Biochemist: The target is a thioesterase domain-containing protein from Bacillales.

Target sequence: MFIKQALDEFLGFEYTRLNETQVQLRLPVQDLFVNSAGVIHGGVISSLADVAMSNLIPATGNGIQQALTVDLNVSFLKAATGEYLIAHAKIEKQGRTLIHTECEIFNDKEELVAKSRAILFRKV

Starting minibinder: SREREFFAAMQELAEMIWNPHKYTLEEVRAKMREIEARYGPEFGLEFDEDDELLYDPNAEPDDWANSVRVVFNAQ

The two are predicted to dock like this:
């Protein structure tokens, strides 16, 4: 089950669970996501990365998030342009309480525009 | 608030785990025990050995030096 949150619905993420440890999100680029130079805002990219990695831990049946982001790093590698972005998130390592995750974000030409990592805290 | 203090402590732990060249495993373990003692009963938290294994003292230096760290506090 994927997380259901108003901001995520507004951003328009499209979700695919690839397996138990990998999730892919597609983000169609809206005009309001781009700055005056035609580049997608870093905040939108960071939200995409955070949401992609957060969905590695399945939501409840009501779409309630079961892990919280403790720490998030995003490295912006290339100006992000295009009609959509693809985020590929995976669990790197998992303990009882902490989950190490990573995410790579590609544009519609399959170019790597950002990479991210996070530590999540599993809620009880 | 207690929630903000708890998440700040968890963020300190995350920094230690990401920086094995600055912190020893003993320091990471001590931080985990500190967090358990101060916040474990209230937040239902207990670290186990699998959480400890996420720290790797032999990891190569991290190449995230030019990244932006984004911090989300519990709301």

Structural biologist: All the structures and effects here are computed predictions, and none has been confirmed by experiment.

Biochemist: What does the first round's change, E36->Q, do?

Structural biologist: E36, in the binder's second helix, has no steady contact with the target. Predicted affinity falls, and the binder can no longer be placed reliably. The contacts don't explain why.

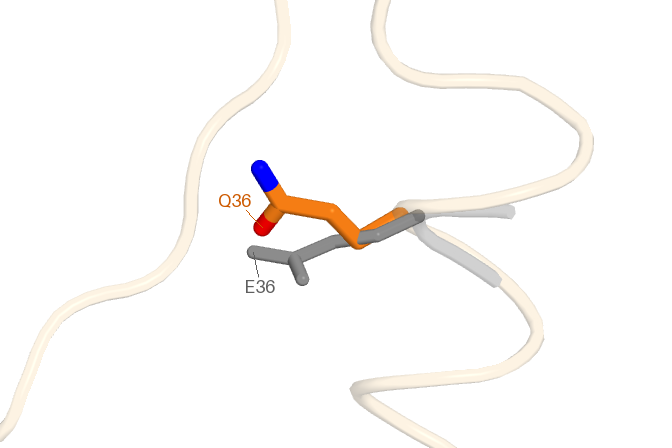
Binder change E36->Q, with the old side chain gray and the new one orange; target residues, blue in other close-ups, are too distant to appear. In every panel, a dashed line is a polar contact in that particular model; the discussion ignores those that don't recur across predictions.

Biochemist: And F47->I?

Structural biologist: F47 sits in a binder loop and rests against target T97 and L98. With isoleucine, predicted affinity falls. The new side chain only grazes T97, so it probably lacks the reach of the phenyl ring.

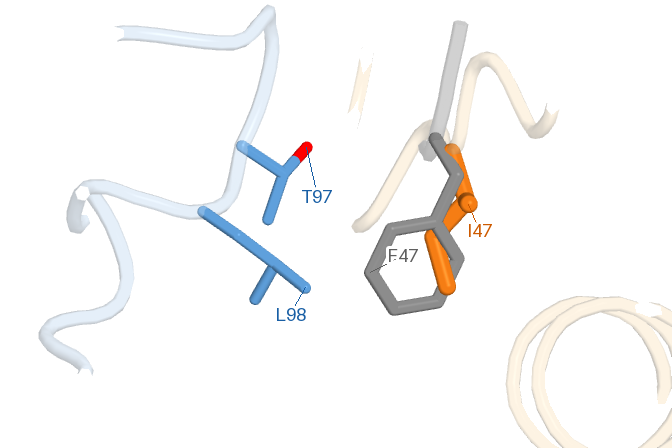
Binder change F47->I beside target T97 and L98.

Biochemist: What about W18->H, in the first helix?

Structural biologist: W18 hydrogen-bonds to target D71 and lies against H100, R117, A118 and I119. This round brings a fall in predicted affinity. Histidine keeps the D71 bond and adds others to target N73 and R117, but loses the H100 contact. Extra polar bonds apparently cannot replace the broad indole ring.

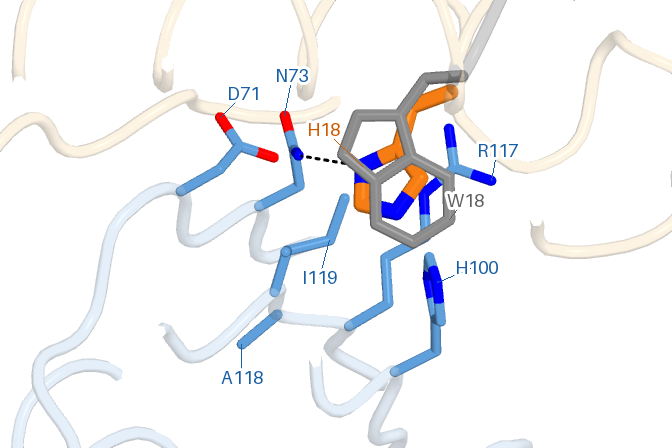
Binder change W18->H among target D71, N73, H100, R117, A118 and I119.

Biochemist: How does W64->F fare?

Structural biologist: This loop tryptophan covers target N73 to S75 and K115 to R117. Predicted affinity falls. Phenylalanine holds most of that patch but loses V74, which suggests that the larger ring spans these strands better.

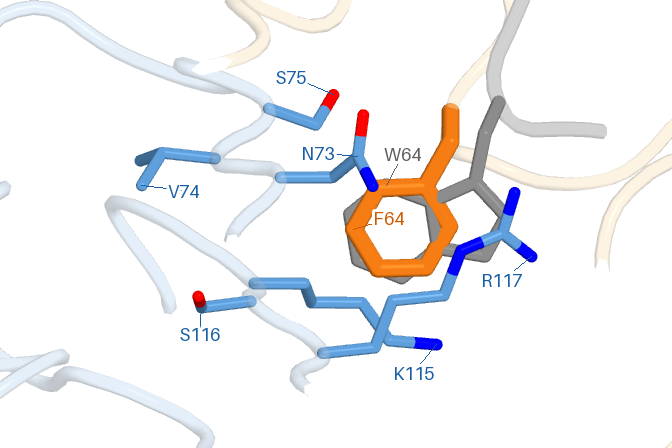
Binder change W64->F against target N73 to S75 and K115 to R117.

Biochemist: What happens with V68->I?

Structural biologist: V68, in the binder's strand, pairs backbone to backbone with target V74 and touches F76. The change lowers predicted affinity, leaving no dependable bound arrangement. The extra carbon may crowd the paired strands.

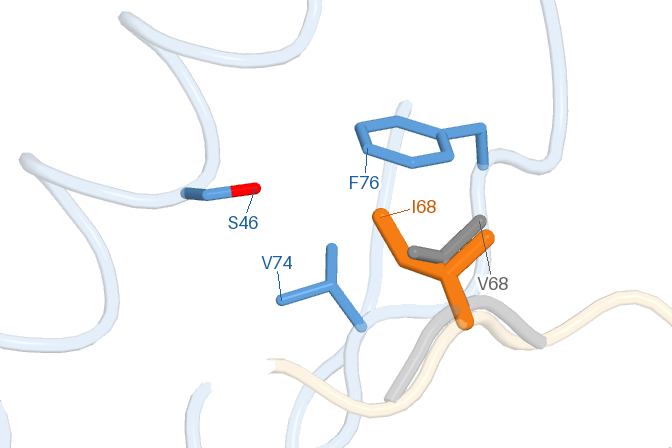
Binder change V68->I near target S46, V74 and F76.

Biochemist: And V68->G at the same position?

Structural biologist: The parent sequence still has valine there, against target V74 and F76. Predicted affinity falls sharply, and the binder's placement is uncertain. Glycine removes the side chain and makes the backbone more flexible, so valine probably offers both the right size and a steady strand.

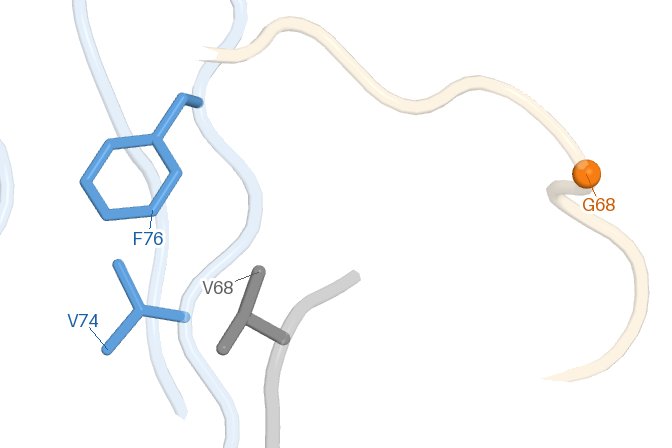
Binder change V68->G, with the variant laid onto the parent's pose beside target V74 and F76.

Biochemist: What does L54->Q do in the third helix?

Structural biologist: L54 nestles against target K93, L98 and H100. Here predicted affinity falls. Glutamine merely brushes K93, and its polar amide is probably a poor substitute for leucine next to the hydrophobic L98.

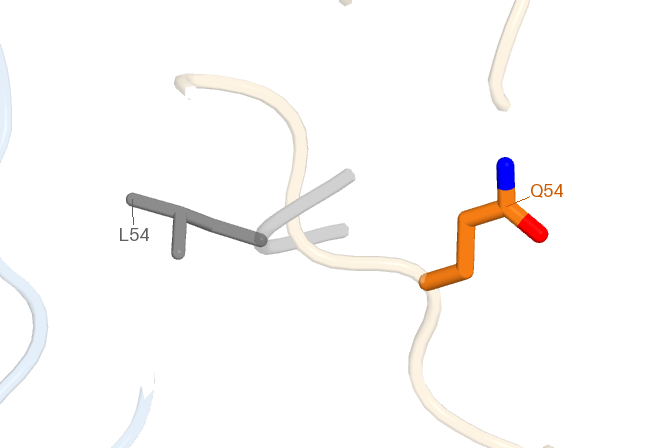
Binder change L54->Q, with the old binder laid onto the new pose and no target residue near enough to draw.

Biochemist: How about F47->D?

Structural biologist: That replaces the ring lying on target T97 and L98. A steep fall in predicted affinity follows, with no trustworthy model of the complex. A short, charged side chain would give up the hydrophobic contact and be costly to bury.

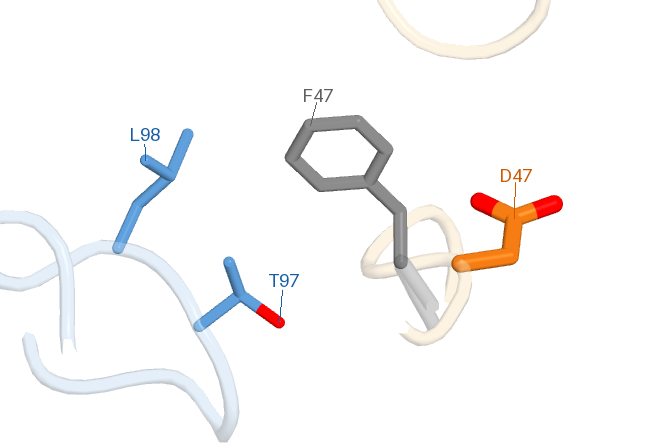
Binder change F47->D beside target T97 and L98.

Biochemist: What comes of D63->E?

Structural biologist: D63, in a binder loop, forms a salt bridge with target K115. Predicted affinity rises sharply, and this becomes the parent sequence. Glutamate makes the same bridge, and its extra methylene may let the charges meet with less strain. Elsewhere, binder D51 and L54 gain packing on target L98 and I99 respectively, while packing is lost between binder F7 and target L68, binder W18 and target A118, and binder R69 and target D71. These shifts don't readily explain so large an effect.

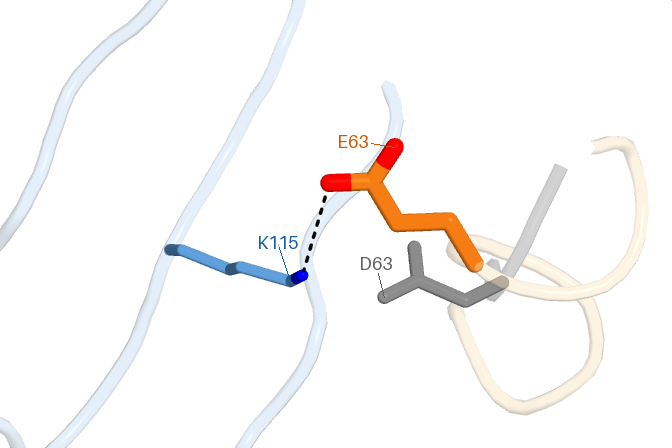
Binder change D63->E beside target K115.

Biochemist: With E63 carried forward, what does W18->I do?

Structural biologist: In this parent sequence, W18 bonds to target D71 and contacts H100, R117 and I119. Predicted affinity falls a long way, and no reliable binding position emerges. Isoleucine has neither a flat ring nor a side-chain hydrogen-bond donor, so hydrophobicity alone seems insufficient.

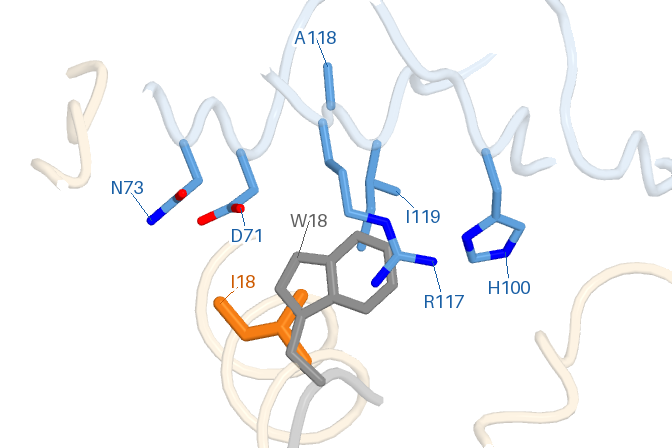
Binder change W18->I among target D71, N73, H100, R117, A118 and I119.

Biochemist: And F47->Y?

Structural biologist: F47 still leans on target T97 and L98. Adding the hydroxyl makes predicted affinity fall steeply, and the complex is too uncertain to read contacts from. The hydroxyl may lack room or a bonding partner. Taken with isoleucine and aspartate, this suggests a preference for a wholly nonpolar ring.

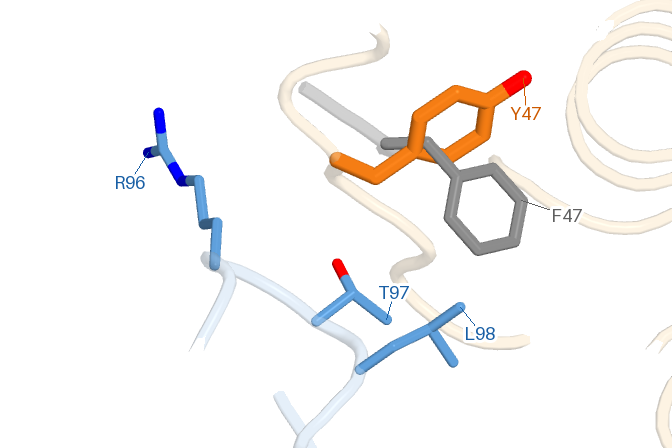
Binder change F47->Y near target R96, T97 and L98.

Biochemist: What about R69->Y, in the binder's strand?

Structural biologist: R69 makes a salt bridge with target D71 and lies along N73. The fall in predicted affinity is large. Tyrosine only skims target V74 and S75, and binder W64 and S67 also lose their hold on target N73. Removing the charge pair probably unsettles this whole stretch.

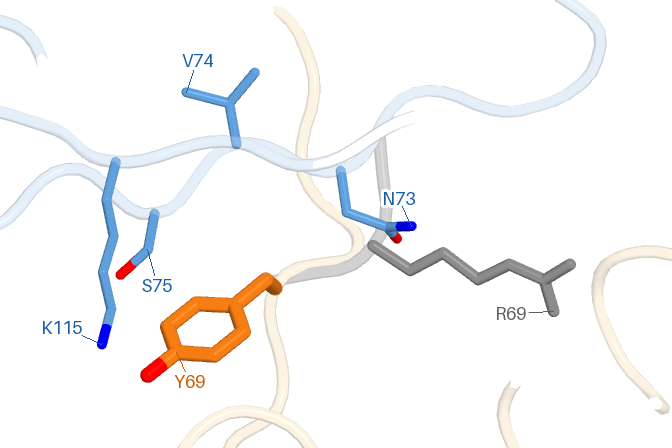
Binder change R69->Y, with the old binder laid onto the new pose near target N73, V74, S75 and K115.

Biochemist: How does W18->F turn out?

Structural biologist: The tryptophan, again, bonds to target D71 and touches H100, R117 and I119. Predicted affinity falls heavily. Phenylalanine contacts target D71, N73 and R117 to I119, with a backbone hydrogen bond to R117, but loses H100 and the bond to D71. Binder L54 also slips off target K93, Q94 and L98. Histidine kept the D71 bond and cost less, though in an earlier parent sequence, so both the donor and the ring's size probably matter.

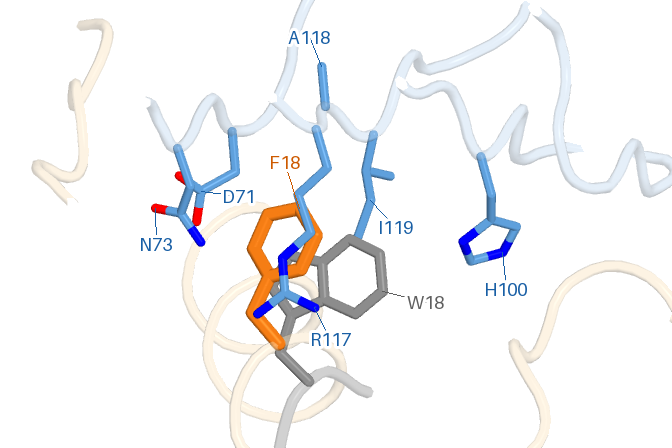
Binder change W18->F among target D71, N73, H100, R117, A118 and I119.

Biochemist: What does F7->M do in the first helix?

Structural biologist: In the current parent sequence, F7 touches target T69 and V70. Predicted affinity rises, so M7 joins E63 in the parent sequence. Methionine contacts only V70, and binder L54 loses target I99. A flexible side chain may fit more comfortably than the rigid ring, although the contacts alone don't account for the gain.

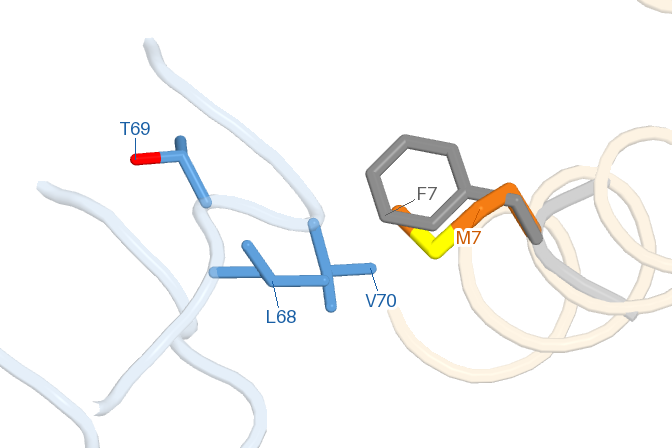
Binder change F7->M beside target L68, T69 and V70.

Biochemist: And L54->F?

Structural biologist: L54 now sits against target K93, Q94, L98 and H100. With phenylalanine, predicted affinity falls sharply. The ring keeps K93 and H100 and reaches target E92, but leaves Q94 and L98, while binder D51 stops packing against target R96. Glutamine also lost L98, so leucine's shape may be what keeps that contact seated.

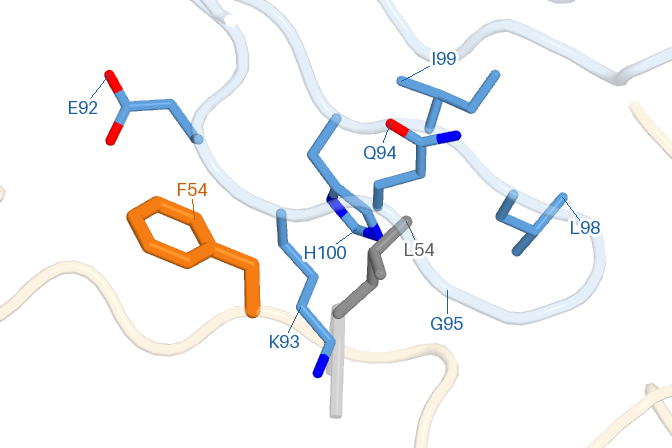
Binder change L54->F among target E92 to G95 and L98 to H100.

Biochemist: What happens with D50->Y?

Structural biologist: D50, in the third helix, makes only glancing contact with target Q94 and G95. Predicted affinity is essentially unchanged, and the change is not kept. Tyrosine touches the same residues just as lightly, which suggests a peripheral position.

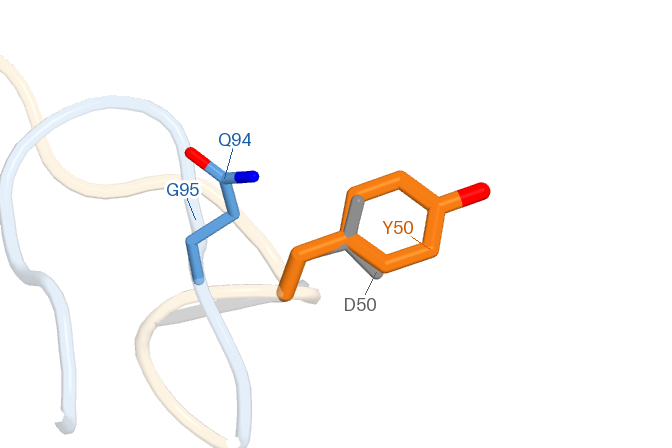
Binder change D50->Y near target Q94 and G95.

Biochemist: Which variant ranks best overall?

Structural biologist: The one carrying D63->E and F7->M, whose predicted affinity is far above the starting design's and whose interface is modelled with confidence.

Its sequence: SREREFMAAMQELAEMIWNPHKYTLEEVRAKMREIEARYGPEFGLEFDEDDELLYDPNAEPDEWANSVRVVFNAQ

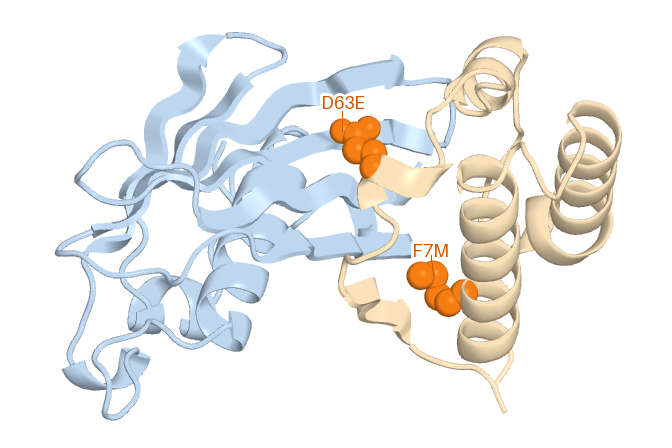
The whole final complex, with the target pale blue, the binder pale orange and the changed side chains, M7 and E63, as orange spheres.

Biochemist: So what does this target want from a binder?

Structural biologist: The predictions favor closely fitted side chains on the target's strands, supported by charge pairs. On the binder, that means tryptophan at 18, for a broad ring and a bond to target D71, and tryptophan at 64, across target N73, S75 and K115 to R117. Phenylalanine at 47 and leucine at 54 suit the patch around target L98. Arginine at 69 pairs with target D71, glutamate is preferred to aspartate at 63 opposite target K115, and methionine is preferred to phenylalanine at 7 against target V70.

Binder V68 and V70 pair their backbones with target V74 and L72, and valine is favored at 68. Binder M10, Q11, E46 and D51 also contribute modelled contacts, though no round tests them.

The predictions argue against smaller side chains at binder positions 18 and 64, polar groups or altered shapes at 47 and 54, isoleucine or glycine at 68, and giving up the salt bridge at 69. They also favor keeping binder E36, even though it lies away from the interface.